Engineer: The target is enamine deaminase RidA: MTRVMTLAAPRPGGHYEQAIVAGNTVFVSGQLGVLRGEDPTRPLRAQTLFALANMEAVLIASGCDRSRVVKTTVYVSDIADWDEVNAAYADFFGHHRPARSVVPAGLLHFGAKLEIEAIAVI

The starting binder is a nanobody, numbered sequentially: QVQLVESGGGLVQSGDSLRLSCTASGRTFGIRSMGWYRQAPGKRRELVADIISGRFTAYADSVKGRFTISRDNTKDTVYLQMNSLKPEDTAVYYCNAETVGDGKAYWGKGTQVTVSS

Predicted starting complex, target first:
Amino acid sequence: MTRVMTLAAPRPGGHYEQAIVAGNTVFVSGQLGVLRGEDPTRPLRAQTLFALANMEAVLIASGCDRSRVVKTTVYVSDIADWDEVNAAYADFFGHHRPARSVVPAGLLHFGAKLEIEAIAVI
Amino acid sequence: QVQLVESGGGLVQSGDSLRLSCTASGRTFGIRSMGWYRQAPGKRRELVADIISGRFTAYADSVKGRFTISRDNTKDTVYLQMNSLKPEDTAVYYCNAETVGDGKAYWGKGTQVTVSS
């Protein structure tokens, strides 16, 4: 079991790693759409792409990339945001279509509009 | 540390164009996003345009179709092409860079854009 740490992604703010590699499987901790102290009113597209870019930095440090993501869970503070999140998410993944759930979560840390966690295979 | 230097602001007439530039220097390898915010007198600073990972763009609704953000990764420089300027675009425009390793946002000193009727 390998703990993943990279300076190219946000430092953990609590009792978790950026990711854990267990065998050939990567478990990526949730990536928020904004960091502590950032403006939580940033447009949803910007928050979505920011979270996904940070997720990918962790994946690269784990030995894989976005094409190896098999499952995402997208937590949204407002389910009405589904279409805009989906559009930004599709721009990011292109032809790759991970298994996915989009879940209304209520208030997220720092007032973020979304948080994304992922499972990938090396 | 990251330093940001803006240029390109000025006084223009409604309908004119301006191009802002911002160059990052220092320890730039941890930058996840660069972008532009603006602040008019008595208003909150608001996002204008953002470019994430040097390729994905996001815009405020009020500027979509008129403004274009781009990045020259070889120079750590972002540009904001502002077309069809309106008096309501009058503000101080600030360059912003978000680094993820140290959890810090960096800001330029700002450049004034004034759009007269």

Analyst: All structures and binding effects here are computed, not measured.

Engineer: Does A58L, in CDR2, cost us any binding?

Analyst: Yes, predicted binding falls sharply. The binder's A58 rests against the target's helical R45 and A46, and with leucine no reliable binding position emerges. Leucine may fit that spot poorly.

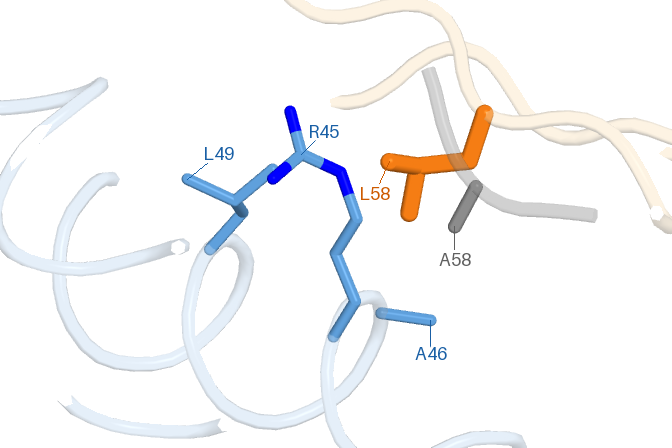
A58L beside target R45, A46 and L49, with the old side chain gray, the new one orange and target residues blue. Only one of the repeated predictions is pictured each time, with dashes for its possible hydrogen bonds; the discussion ignores those that don't recur across predictions.

Engineer: Would R55K, in CDR2, be a gain or a loss?

Analyst: Neither, by prediction. Both side chains put a positive charge near the target's R66, so any repulsion probably remains.

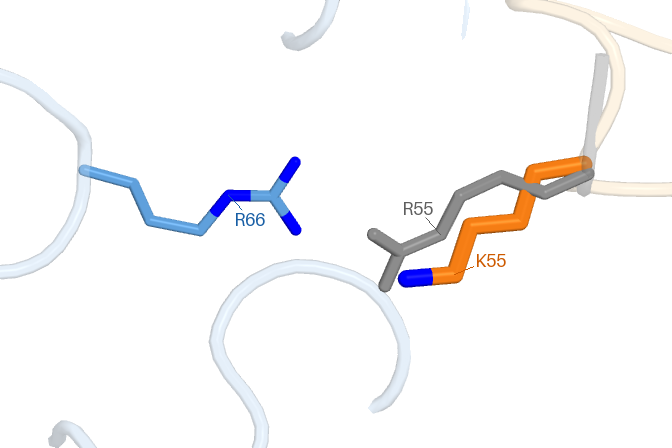
R55K near target R66.

Engineer: Could F56I, next door, give a tighter hold?

Analyst: No, the modelled hold is far looser. The binder's F56 lies against the target's L49 and F92, while the mutant has no dependable placement. That greasy patch seems to suit a broad aromatic ring.

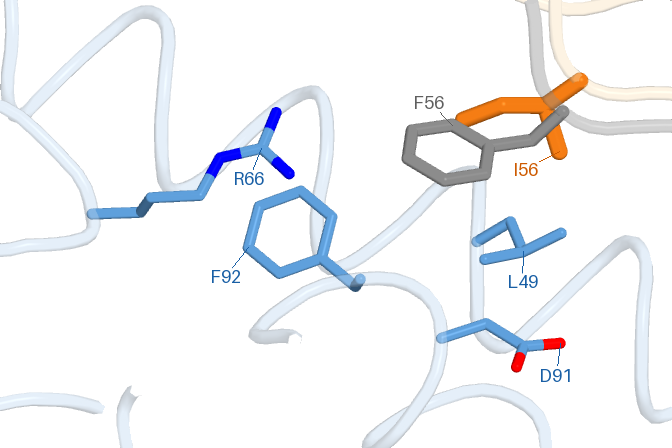
F56I with target L49 and F92.

Engineer: Is there a cost to S33V, in CDR1?

Analyst: Yes, predicted binding drops. Serine only grazes the target's R42 and F50, which leaves it unclear why the valine mutant cannot be placed with confidence.

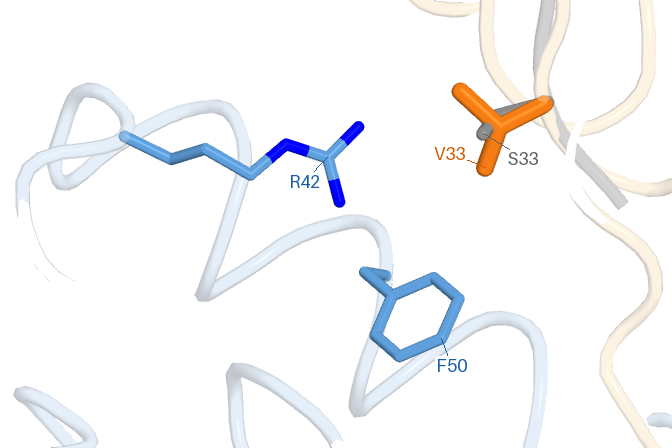
S33V with target R42 and F50.

Engineer: Is V100L+G101T, in CDR3, a gain or a loss?

Analyst: A large predicted loss. The binder's V100 nestles among the target's A8, A9, P10 and F50, and G101 skims L7 and R11. The mutant's placement is uncertain. Crowding is plausible, but either change could be responsible.

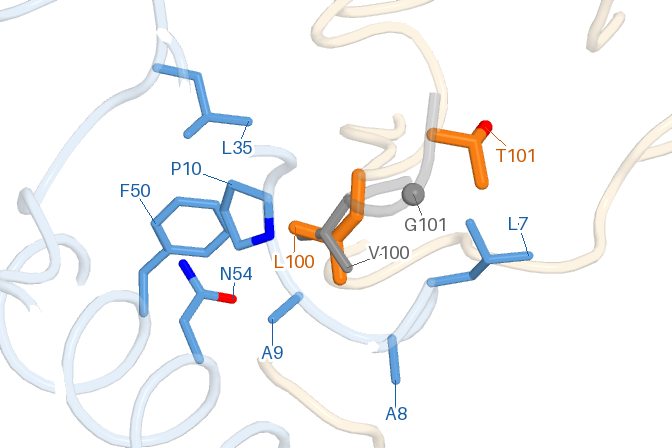
V100L+G101T with target L7, A8, A9, P10 and F50.

Engineer: Could F56S+V100D tighten the hold?

Analyst: No, it is predicted to loosen greatly, with no convincing arrangement of the complex. Polar side chains replace two hydrophobic ones, probably giving up packing at the target's L49 and F92 and around its P10 and F50.

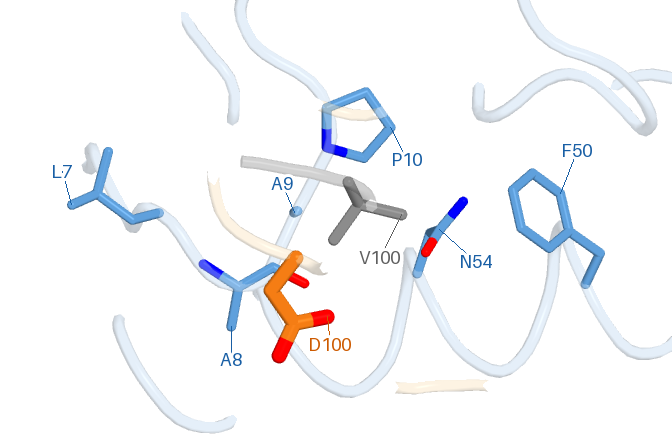
V100D laid onto the earlier design's pose, with target A8, A9, P10 and F50.

Engineer: Does I52V, in CDR2, cost us anything?

Analyst: Yes, computed binding weakens. Isoleucine leans on the target's L49, and the valine mutant has no reliable placement. The missing carbon may be needed to reach that helix.

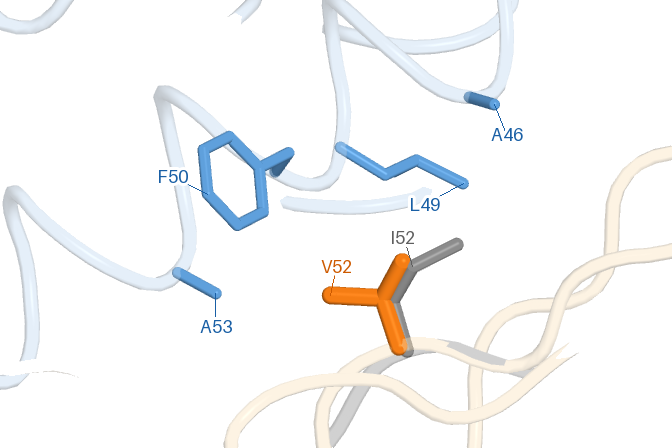
I52V with target A46, L49 and F50.

Engineer: Would D50N+N96Q, in CDR2 and CDR3, be a gain or a loss?

Analyst: A heavy predicted loss, and the binding position becomes uncertain. The binder's D50 forms a salt bridge with the target's R42, which N96 only brushes. Removing the charge is the likelier cause, though the changes come together.

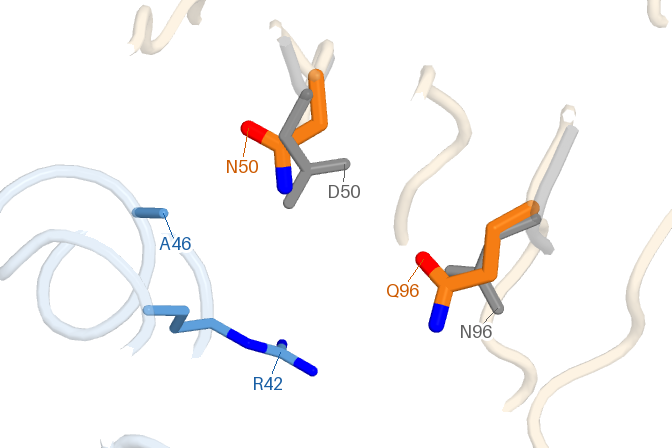
D50N+N96Q with target R42 and A46.

Engineer: Could T99S, in CDR3, give a tighter hold?

Analyst: Yes, a much tighter one in the model, so this becomes the working design. Both residues hardly reach the target's L35, though the binder's A105 now meets the target's E38. The loop may settle differently, but the contacts don't explain so large a gain.

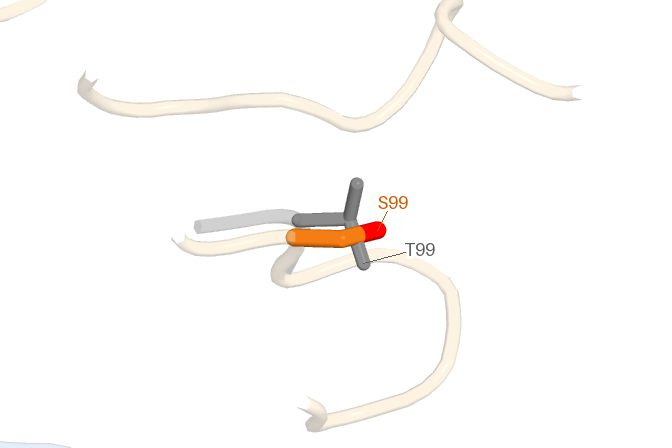
T99S, with no target residue close enough to draw.

Engineer: With S99 in place, does F56D cost us binding?

Analyst: Yes, predicted binding declines. Aspartate still touches the target's L49 but loses F92, and a charge is probably a poor partner for either.

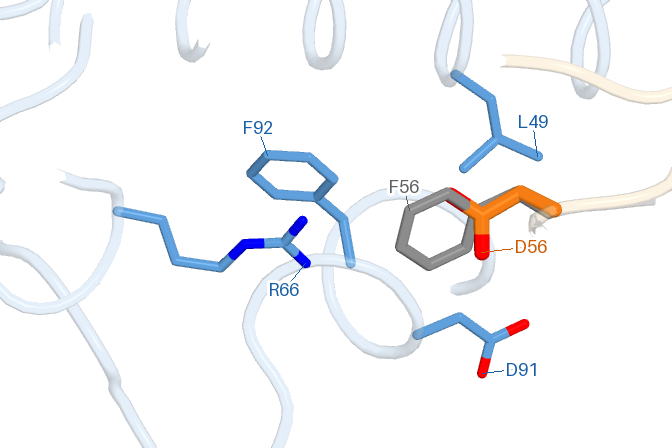
F56D with target L49 and F92.

Engineer: Is R32K, in CDR1, a gain or a loss?

Analyst: Neither, as computed. Lysine keeps the hydrogen bond to the target's A8 backbone and the packing against F50 and N54. It gives up contact with A53 and the hydrogen bond to N54, which appear dispensable.

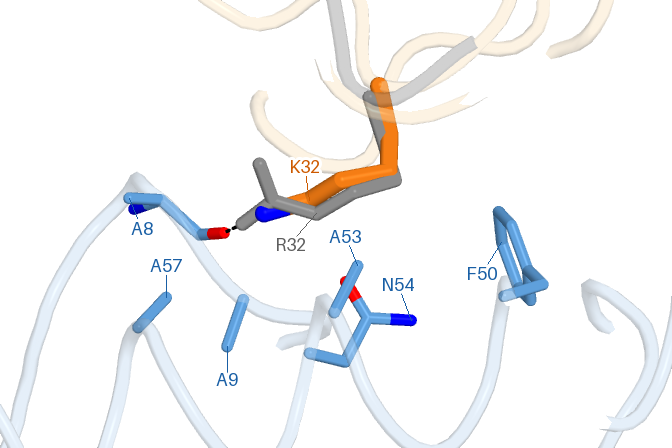
R32K with target A8, F50, A53 and N54.

Engineer: Could R32I tighten the hold?

Analyst: No, the predicted hold is looser. Isoleucine keeps contact with the target's F50, A53 and N54 but cannot hydrogen bond to A8 or N54. Its shorter, branched shape may not compensate.

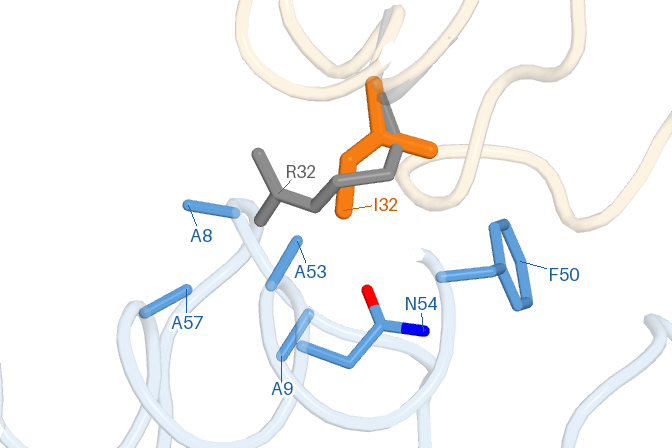
R32I with target A8, F50, A53 and N54.

Engineer: Do we pay anything for A58W?

Analyst: No, modelled binding holds about level. Tryptophan keeps the target's R45 and trades A46 for P43, while the binder's F29 picks up the target's A8. Bulk alone therefore seems not to explain leucine's result, although that mutant lacked S99.

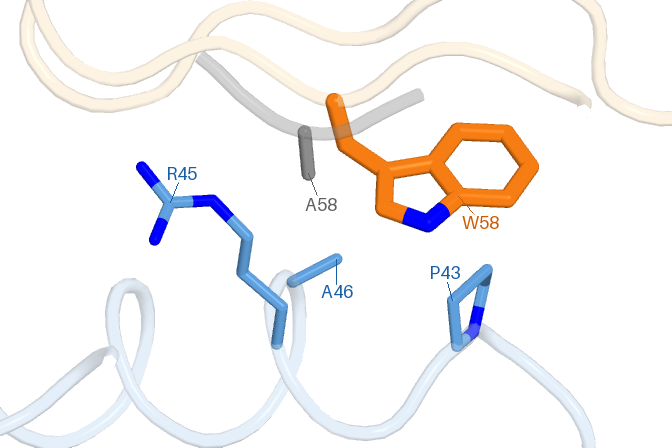
A58W with target P43, R45 and A46.

Engineer: Would G103F+A105M, in CDR3, be a gain or a loss?

Analyst: A predicted loss. Where glycine only skims the target's L35, phenylalanine covers P10, L35 and R36. Methionine still touches the target's E38 but lacks alanine's backbone hydrogen bond to it. That may outweigh the added packing, but neither change is isolated.

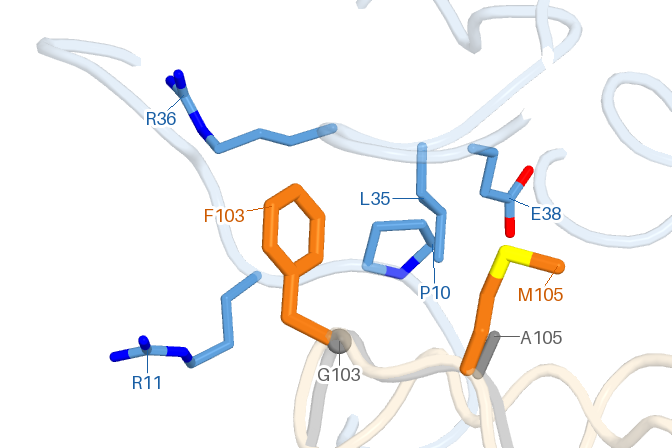
G103F+A105M with target P10, L35, R36 and E38.

Engineer: Could V100D alone give a tighter hold?

Analyst: No, a far looser one is expected, with no trustworthy placement. Valine's site among the target's A8, A9, P10 and F50 is largely nonpolar, so burying a carboxylate there is probably costly.

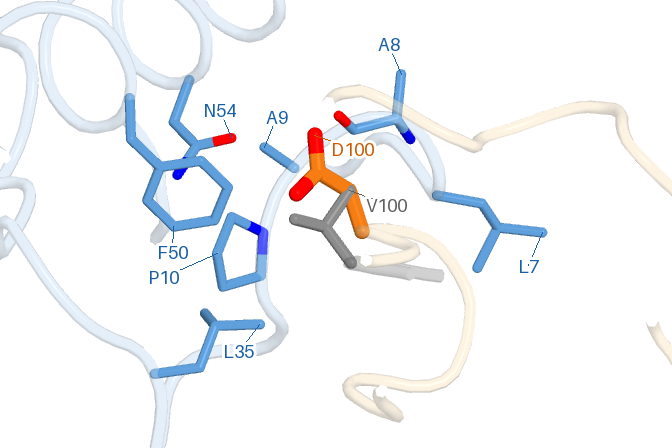
V100D with target A8, A9, P10 and F50.

Engineer: Does A58V cost us anything?

Analyst: No, it gains predicted binding and joins S99 in the working design. Valine keeps alanine's contacts with the target's R45 and A46, and the binder's I52 now reaches A46 too. Its compact branching may fill this spot better than the other shapes tried.

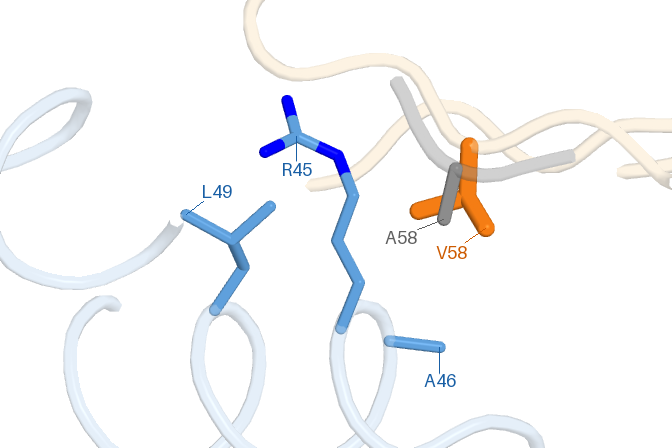
A58V with target R45, A46 and L49.

Engineer: Is D50S+F56I a gain or a loss?

Analyst: A large computed loss. Serine loses the salt bridge to the target's R42, and isoleucine keeps L49 but not F92. The binder's I52 trades the target's A46 for F50, its R32 leaves A53, and its T57 loses a backbone hydrogen bond to R45. Together the changes seem to unsettle the wider interface.

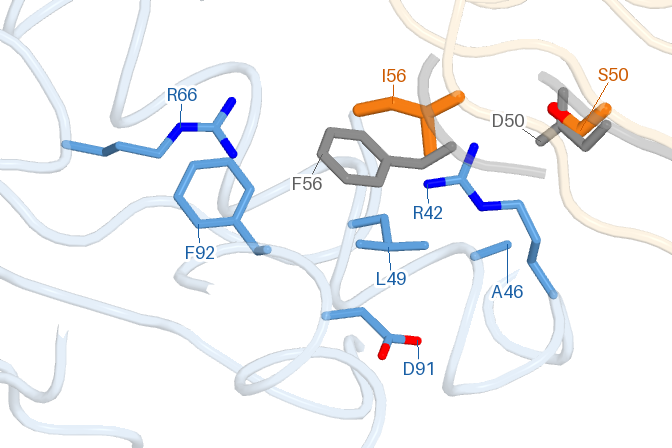
D50S+F56I with target R42, L49 and F92.

Engineer: Could S33T+S53G, in CDR1 and CDR2, tighten the hold?

Analyst: No, the predicted hold stays similar. Threonine grazes the target's F50 as well as R42, and glycine, like serine, hardly meets A53. The binder's R32 gains packing against the target's N54, while its A105 loses the hydrogen bond to E38, perhaps an even trade.

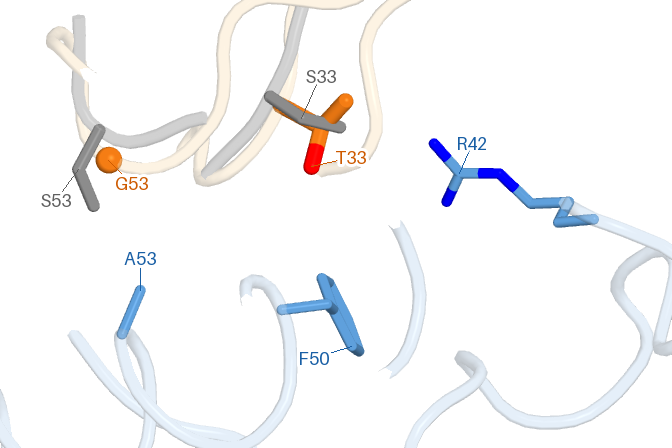
S33T+S53G with target R42, F50 and A53.

Engineer: Does R32M+G103I cost us any binding?

Analyst: No, predicted binding improves, and both enter the working design. Methionine gives up arginine's hydrogen bonds but lies along the target's F50, A53 and N54. Isoleucine sits against the target's P10, R11, L35 and R36, where glycine only brushed the last two. The binder's E98 also no longer sits close to the target's like-charged E38. Broader packing may explain the gain, but neither change can be credited alone.

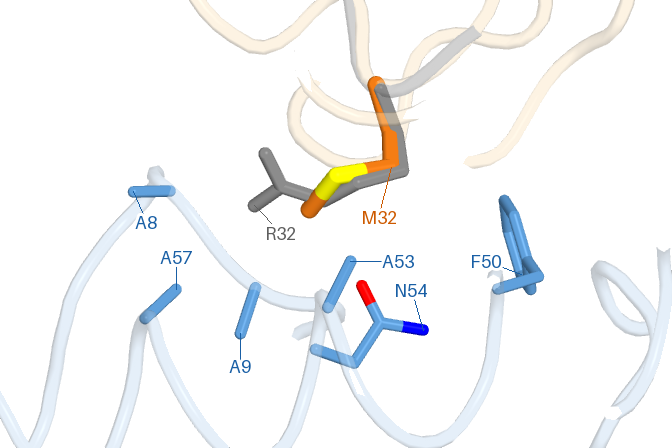
R32M with target A8, F50, A53 and N54.

Engineer: Which design comes out best overall?

Analyst: The one carrying R32M+A58V+T99S+G103I, with a confidently modelled interface and far better predicted binding than the start: QVQLVESGGGLVQSGDSLRLSCTASGRTFGIMSMGWYRQAPGKRRELVADIISGRFTVYADSVKGRFTISRDNTKDTVYLQMNSLKPEDTAVYYCNAESVGDIKAYWGKGTQVTVSS

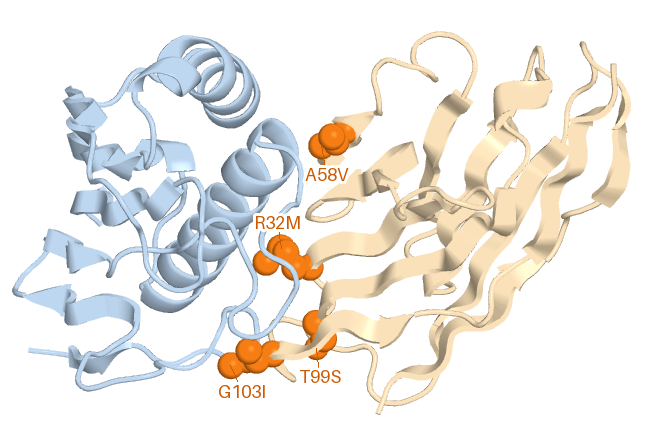
The final complex, with the target pale blue, the binder pale orange and side chains that differ from the start as orange spheres.

Engineer: So what does this target want from a binder?

Analyst: The predictions favor well-fitted hydrophobic side chains against its helices: the binder's F56 on L49 and F92, I52 on A46 and L49, and V58 on R45 and A46. At binder position 32, long, flexible side chains suit the surface around the target's F50 and N54.

They also favor keeping the binder's acidic D50 and E98, both paired with the target's R42, and the backbone hydrogen bonds from T57 to the target's R45 and from A105 to its E38. In CDR3 they favor serine at 99, valine at 100 against the target's A8 to P10 and F50, and, at least alongside M32, isoleucine at 103 across the target's loops.

They disfavor aspartate at binder positions 56 and 100, losing the ring at 56, shortening I52, isoleucine at 32, valine at 33 and leucine at 58. Removing D50's charge also looks risky, though it only appears alongside other changes.